# Mutational analysis of a nanobody designed against RimO

The target is the MTTase N-terminal domain of ribosomal protein uS12 methylthiotransferase RimO from *Syntrophobacter fumaroxidans*.

Target sequence: KSAALVSLGCAKNLVDSESMVSQLIELGYEMTPEVSQAALILVNTCGFLESAVRESIDTVLQLAGYKASGSCEKLVVAGCMVQRYGKKLLGLLPEVDLFLGTSHCHALKSFIRDHEA

Starting nanobody, numbered sequentially along the chain: EVQLVESGGGVVQPGGSLRLSCAASGFTSGIGPSYWYRQAAGIERELIASIWSSGSTYYVKSVKGRFTISRDNSENTMYLQMNSLRAEDTGLYYCAKVQPTPTRSRPYIITVYMYWGQGTLVTVSS

The two are predicted to dock like this:
């Protein structure tokens, strides 16, 4: 089973993305740059400025299309946008299976295991 | 030009030891998560150990306590020390690394690509 990372924004996001990628690998995913072919898509969002939030939302909506037209079974959205906006995102982004703020990125593996159970 | 080359495989008796090496070249970062996998005949390859950027390690139950993953960042080399080897440890051993890869869009979007070595064979045989 394959997973793809889409990481938006800054160097800080890269550190969190590396942690989350390692957790996906420990769950048995192999990473692919081919987002349309991935069974899990992880989006690490930026939320520092309103323009970054808008771009993050647009990106998530675009990737959600792969649940219908691609191989995506699970869409996970993490990072600064989630940390800042929390529950406000649920209605806006209904295709997302799991939201993780920056404070919870270290626990991605446990959240995915609970969701799959 | 990204390349991973494993070495150190061979034939060893049960209870013996081997040290595998994985030399990395062409990566934009010499420090990042790195992985050892193994593949026994007729089975899909499986993760057996990982080492994170922080130095934290993970091991599957079947090797924990017997195998130790480590790295030398100055030489871009990762190691797997395998002790107390058993017949079921026989297989082709791969190292793997992930590399962040820019997509050249605006804003800057990064994905990751997973790179694999060709493998080194370990045979544990009495």
């Amino acid at each position: 089973k394959s997973a793809a990372l889409v990481s938006l924004g800054c160097a800080k996001n890269l550190v969190d993305s590396e942690s989350m990628v390692s957790q996906l690998i420990e769950l048995g995913y192999e990473m692919t740059p081919e987002v349309s072919q991935a069974a899990l898509i992880l989006v690490n969002t930026c939320g520092f400025l309103e323009s970054a939030v808008r771009e993050s939302i647009d990106t998530v909506l675009q990737l959600a299309g792969y649940k219908a037209s691609g191989s995506c079974e699970k869409l996970v959205v993490a990072g600064c946008m989630v940390q800042r906006y929390g529950k406000k995102l649920l209605g806006l982004l209904p295709e997302v299976d799991l939201f993780l703020g920056t404070s919870h990125c270290h626990a991605l593996k446990s959240f995915i295991r609970d969701h799959e159970a | 030009e990204v390349q991973l080359v494993e070495s150190g495989g061979g034939v060893v008796q049960p209870g013996g030891s081997l040290r595998l090496s994985c030399a990395a070249s062409g990566f934009t970062s010499g420090i990042g998560p790195s992985y050892w996998y193994r593949q026994a005949a007729g089975i899909e390859r499986e993760l057996i150990a990982s080492i994170w950027s922080s130095g934290s390690t993970y091991y599957v139950k079947s090797v924990k306590g017997r195998f130790t993953i480590s790295r030398d960042n100055s030489e871009n080399t990762m190691y797997l020390q395998m002790n107390s080897l058993r017949a079921e440890d026989t297989g082709l051993y791969y190292c793997a690394k992930v590399q962040p890869t820019p997509t050249r869009s605006r804003p800057y979007i990064i994905t990751v690509y997973m790179y694999w070595g060709q493998g080194t064979l370990v045979t544990v045989s009495s």

All structures and all effects on binding described here, whether favorable, unfavorable or neutral, are estimated by computation rather than measured.

## 1. S53Y/Y108L/T111N

The starting design is the first baseline. Its S53 (CDR2) hydrogen-bonds to target E18, while in CDR3, Y108 grazes target S7, L8 and G9 and T111 hydrogen-bonds to the backbone of target L5. Predicted binding is much weaker, and the mutant is discarded. It has no reliable bound pose, and the loss cannot be assigned to any one mutation.

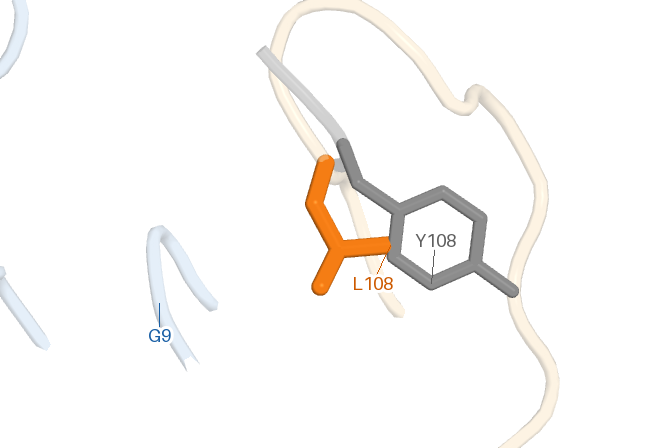
Y108L near target G9, with the old side chain in gray, the new one in orange and the target in blue. Here and below, any dashes link polar atoms that lie close in one sampled model; only those that persist from model to model count as bonds in the text.

## 2. S50T

Binder S50, in CDR2, hydrogen-bonds to target E26. The predicted effect of threonine is strongly negative, so serine stays. No dependable complex emerges. Because threonine retains a hydroxyl, the likelier problem is a lack of room for its added methyl group.

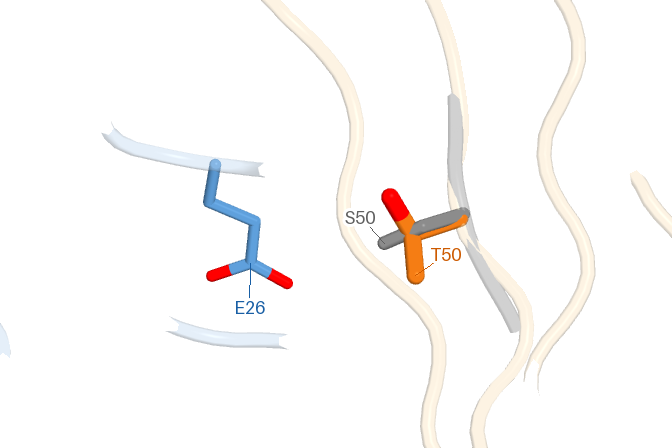
S50T beside target E26, with the mutant superimposed on the baseline pose.

## 3. Y113R

In CDR3, Y113 rests against target P33. The modelled interface improves, and this mutant becomes the baseline. R113 keeps the proline contact, while binder Y108 gains a hydrogen bond to target E55 and binder P100 loses contact with target L14. A positive charge may suit this glutamate-rich surface, although R113 itself shows no salt bridge.

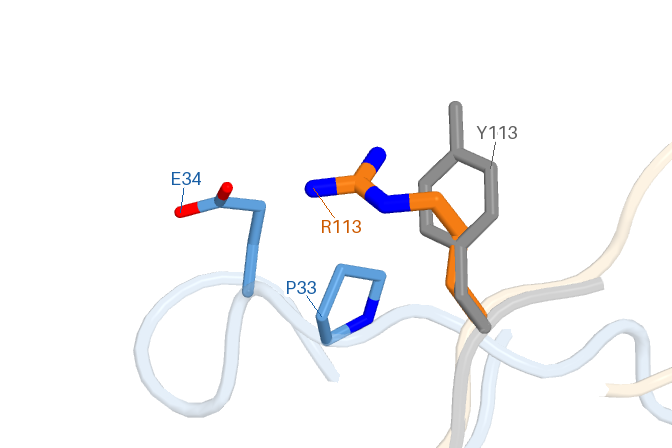
Y113R with target P33 and E34.

## 4. Y108G/I110L/T111D

In CDR3, Y108 forms a backbone hydrogen bond with target G9 and both packs against and hydrogen-bonds to target E55. Binder I110 pairs with the backbone of target S7 and touches L14, while binder T111 bonds to the backbone of target L5 and touches P33. Predicted binding is greatly reduced, and the baseline stands. The mutant cannot be placed with confidence. Together, the mutations may disturb the alignment of CDR3 along the target strand.

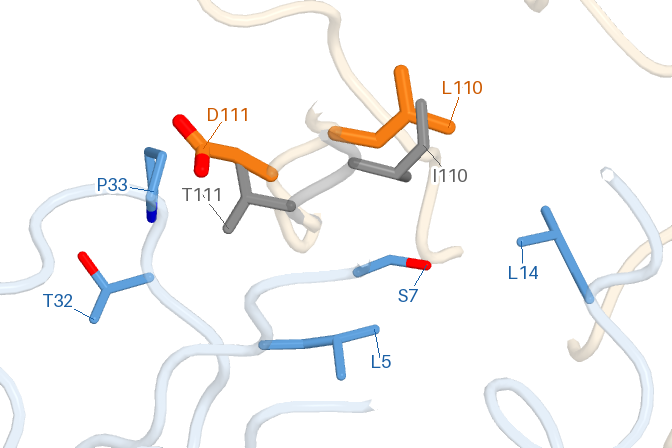
I110L and T111D among target L5, S7, L14 and P33.

## 5. V98Y

Binder V98, early in CDR3, lies against target V21 and M31. With tyrosine, predicted binding is weaker, and valine is retained. Y98 touches V21 but not M31. Binder P100 regains target L14, but binder Y108 loses its bond to target E55 and binder M114 its contact with target E30. The larger ring probably shifts the surrounding loop.

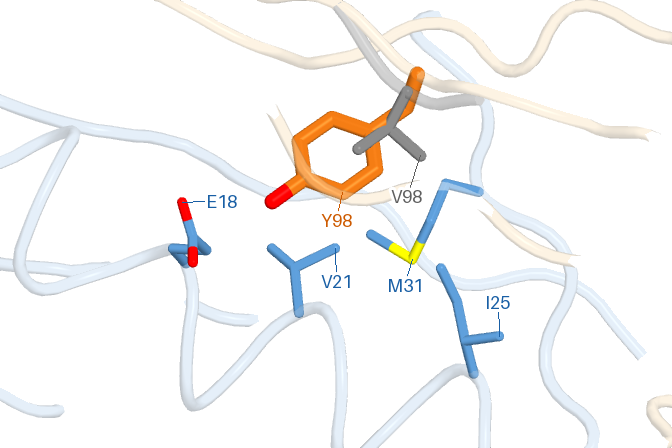
V98Y with target E18, V21, I25 and M31.

## 6. I110G

Binder I110 meets target L14 with its side chain and target S7 with its backbone. Predicted binding is essentially unchanged, and the baseline is kept. G110 preserves the backbone hydrogen bond, and binder P100 now touches target L14, though binder Y108 loses its bond to target E55. The main chain appears to matter more here than the side chain.

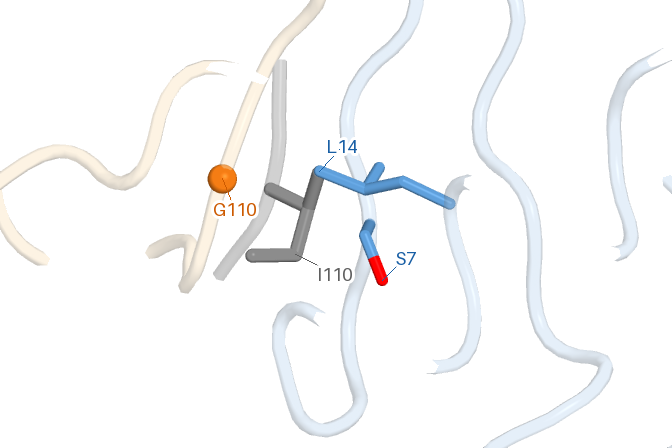
I110G beside target S7 and L14.

## 7. Y35H/V112L/R113L

Y35, in CDR1, hydrogen-bonds to target S22 and lies against I25. In CDR3, V112 contacts target L5 and M31, and R113 contacts target P33. The combination has a large negative predicted effect and is dropped. With no trustworthy pose, there are no new contacts to explain the result or to single out a mutation.

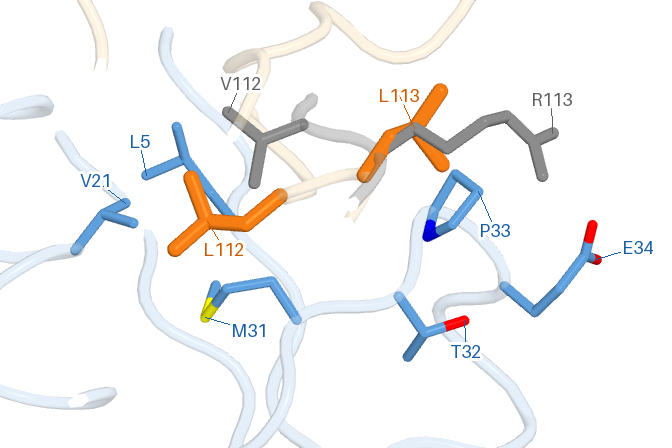
V112L and R113L, superimposed on the baseline pose, near target L5, V21, M31 and P33.

## 8. T111W

Binder T111 hydrogen-bonds to the backbone of target L5 and sits against target P33. Tryptophan makes predicted binding far weaker, so the baseline holds. No convincing bound arrangement is found. The bulky indole plausibly cannot fit where threonine closely approaches the target backbone.

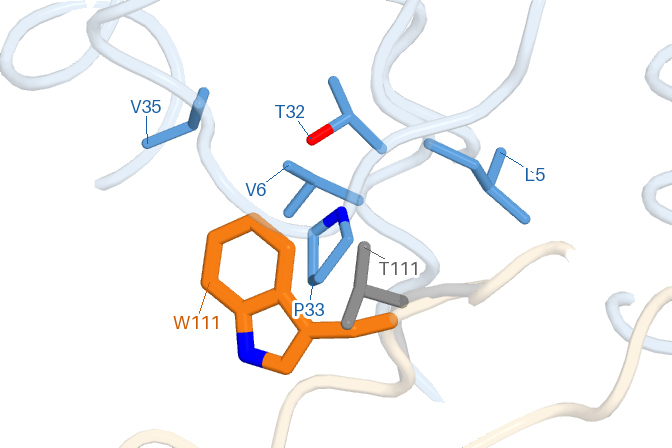
T111W among target L5, V6, T32, P33 and V35.

## 9. V112L

Binder V112 occupies a hydrophobic patch formed by target L5 and M31. The modelled interface deteriorates sharply, and the mutation is rejected. L112 keeps L5 but exchanges M31 for target V21. Binder V98 loses its own contact with V21, and binder T111 loses its bond to L5. The site seems so closely fitted that an extra methylene displaces neighboring residues.

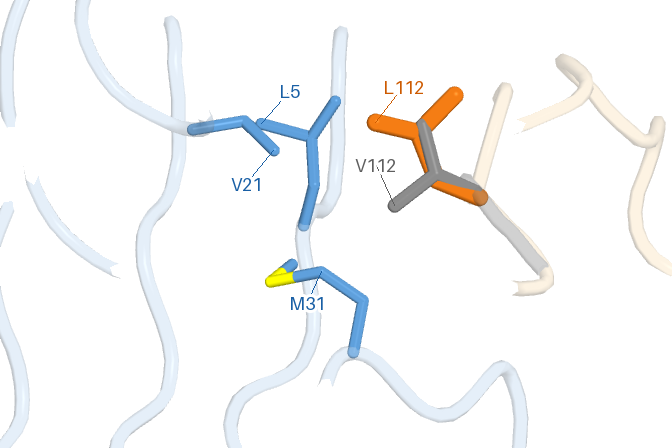
V112L with target L5, V21 and M31.

## 10. S29F/W52F/R113Y

S29, in CDR1, has no stable target contact. W52, in CDR2, covers target S19, S22 and Q23 and hydrogen-bonds to E26, while binder R113 touches target P33. Predicted binding is much reduced, and none of the mutations is kept.

F29 stays uninvolved, F52 touches only S22, and Y113 retains P33. Binder S50 and T111 lose their hydrogen bonds, and binder M114 loses target E30. Both the changed ring at position 52 and the reversal of Y113R could contribute.

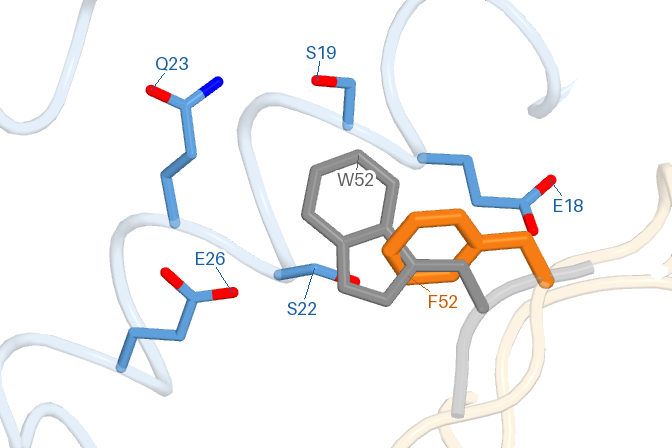
W52F facing target S19, S22, Q23 and E26.

## 11. M114A

M114, near the end of CDR3, reaches target I25, E30 and M31. Truncation to alanine leaves predicted binding far weaker, and methionine stays. The mutant lacks a reliable pose. Alanine probably leaves unfilled space between the target helix and the adjoining loop.

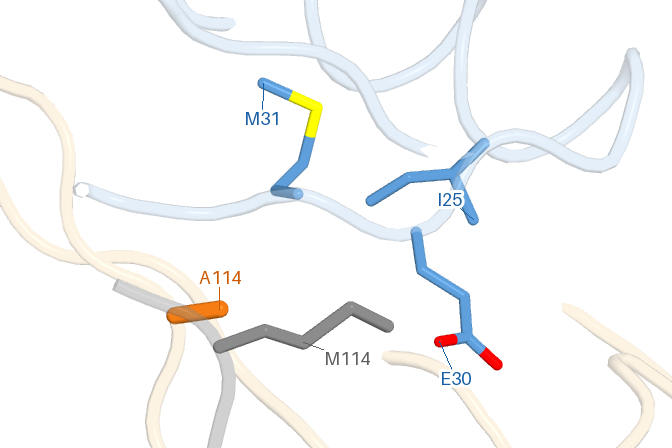
M114A with target I25, E30 and M31.

## 12. P100I

In the baseline, P100 of CDR3 makes no persistent contact with the target. The predicted effect is negative, and proline is retained. I100 reaches target E18, and binder I110 and V112 gain packing against target S7 and V21, respectively. However, framework R45 loses its salt bridge to target E30, binder Y108 its bond to target E55, and binder I109 its contact with target L8. These losses apparently outweigh the added packing.

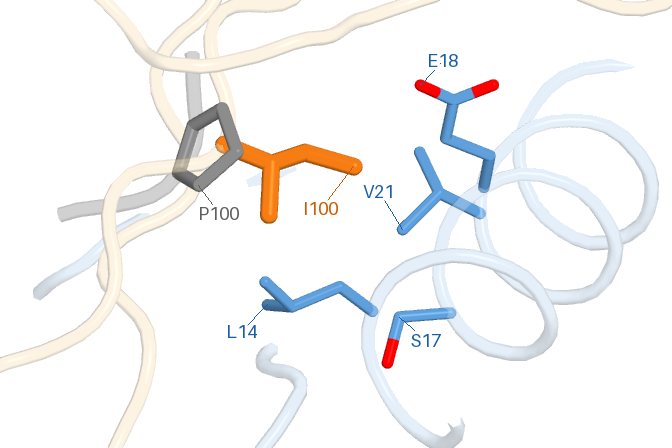
P100I near target L14, S17, E18 and V21.

## 13. Y35F/T111F/R113L

Binder Y35 bonds to target S22 and touches I25, binder T111 bonds to the backbone of target L5, and both T111 and R113 touch target P33. The modelled interface deteriorates severely, leaving the baseline in place.

F35 keeps I25 but lacks the hydroxyl for S22, F111 only brushes the target, and L113 still meets P33. Binder Y108 loses its bond to target E55, and binder I109 and M114 lose target L8 and M31, although binder I110 and V112 gain some packing. Bulk at position 111 is a plausible contributor, given T111W.

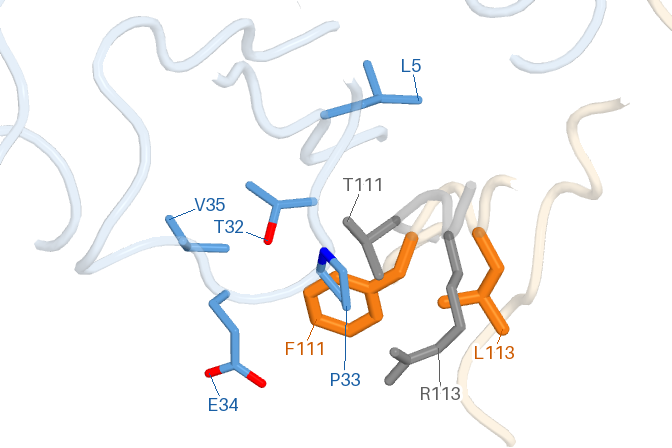
T111F and R113L near target L5, P33 and V35.

## 14. Y108R

Binder Y108 pairs with the backbone of target G9 and engages target E55 through packing and a hydrogen bond. Predicted binding is stronger, and Y108R joins Y113R in the baseline. R108 replaces those contacts with a salt bridge to E55. Its long, positively charged side chain likely complements the carboxylate better than a neutral phenol does.

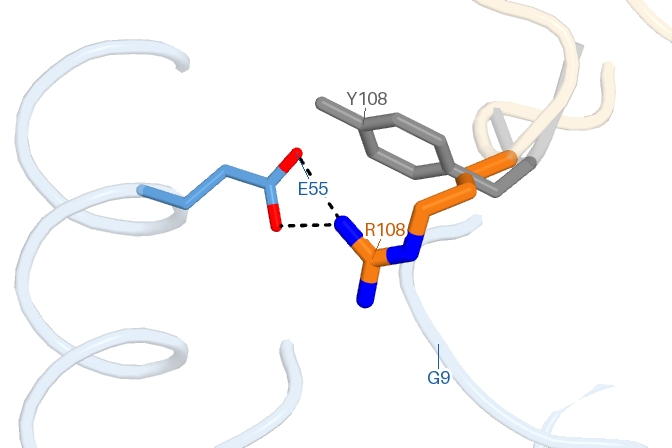
Y108R with target G9 and E55.

## 15. Y35M/S50R/T111V

Binder Y35, S50 and T111 hydrogen-bond to target S22, E26 and the L5 backbone, respectively, with Y35 also touching target I25 and T111 target P33. The predicted effect is strongly negative, and the mutant is set aside. M35 and V111 keep the packing but lose the hydrogen bonds. R50 forms a salt bridge with E26, while binder W52 loses its hold on target Q23 and E26. Arginine may crowd W52, but its effect is not isolated.

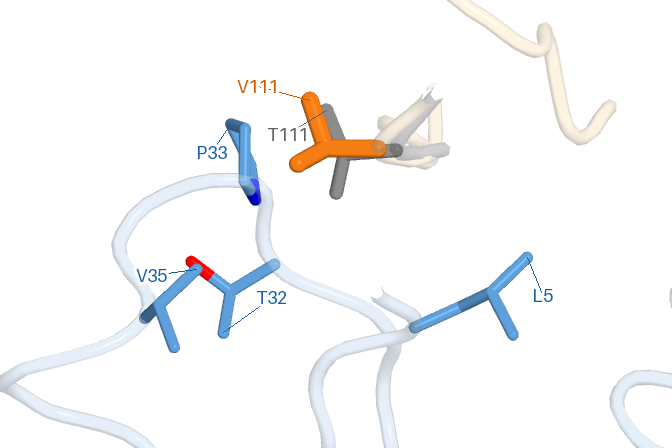
T111V among target L5, T32, P33 and V35.

## 16. S50G/W52L/T103D

Binder S50 and W52 both hydrogen-bond to target E26, and W52 lies across target S22, Q23 and E26. T103, in CDR3, has no lasting target contact. Predicted binding is improved, and all three mutations enter the baseline.

Neither G50 nor D103 steadily engages the target, and L52 only skims target E18 and S22. The backbone of binder S53 gains a hydrogen bond to E18 and binder I109 reaches target V6, while binder V98 loses target V21. Smaller side chains may let CDR2 settle differently against the helix, though no single mutation can be credited.

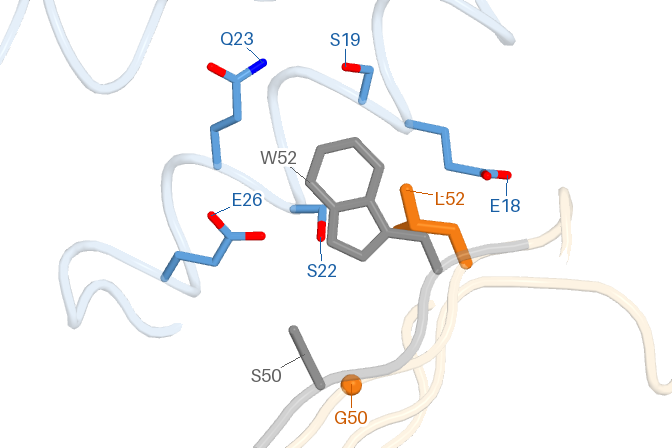
W52L and S50G facing target E18, S22, Q23 and E26.

## 17. P33I/P100L/I110V

Binder P33, in CDR1, rests on target E18, and binder P100 has no stable contact. Binder I110 pairs with the backbone of target S7 and touches L14. Predicted binding is about the same, so the baseline is retained. I33 and V110 preserve the earlier contacts, and L100 reaches target L5, S17 and E18. This gain may be offset elsewhere: binder Y35 loses its bond to target S22, binder S53 its backbone bond to target E18, and binder T111 its contact with target P33.

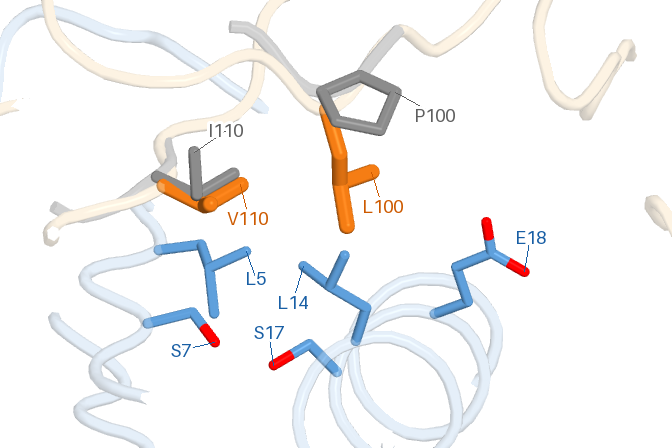
I110V and P100L with target L5, S7, L14, S17 and E18.

## Final design and target preferences

The best design is mutant 16, which carries S50G/W52L/T103D/Y108R/Y113R. Its predicted binding is far stronger than that of the starting design, and its interface is modelled with confidence.

Final sequence: EVQLVESGGGVVQPGGSLRLSCAASGFTSGIGPSYWYRQAAGIERELIAGILSSGSTYYVKSVKGRFTISRDNSENTMYLQMNSLRAEDTGLYYCAKVQPTPDRSRPRIITVRMYWGQGTLVTVSS

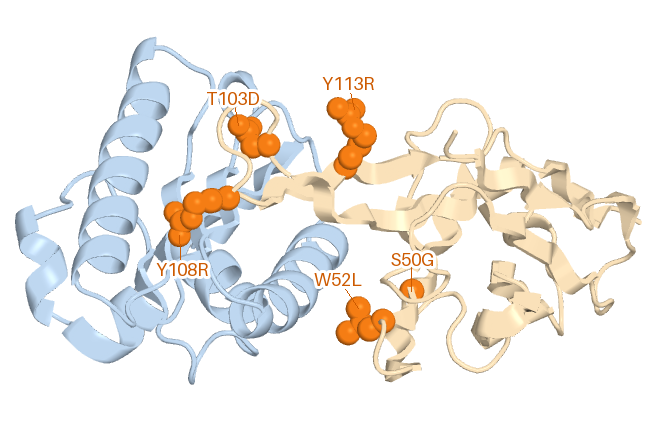
The final complex, with the target in pale blue, the binder in pale orange and side chains that differ from the start as orange spheres.

The predictions favor a CDR3 that runs closely along the target strand from L5 to L8. Binder I109 packs on this strand, and position 110 supplies a backbone hydrogen bond while tolerating smaller side chains. The nearby positions appear stricter, preferring compact threonine at 111, valine at 98 and 112, and the longer methionine at 114. Tyrosine at 98, tryptophan at 111, leucine at 112 and alanine at 114 each weaken predicted binding and are best avoided.

Around this core, the predictions favor positive charge. Binder R108 and R106 form salt bridges with target E55, framework R45 pairs with target E30, and arginine is preferred to tyrosine at 113.

Along the target helix, binder Y35 and S53 hydrogen-bond to target S22 and E18, while binder L47 and Y58 rest against target E26. Hydrogen bonds to E26 are dispensable in the S50G/W52L/T103D combination, whereas every mutant with a residue larger than serine at 50 fares much worse. Added hydrophobic packing at position 100 brings no net predicted gain in the mutants tried. Overall, the predictions favor a precisely sized core, a small residue at 50 and arginines facing the acidic rim.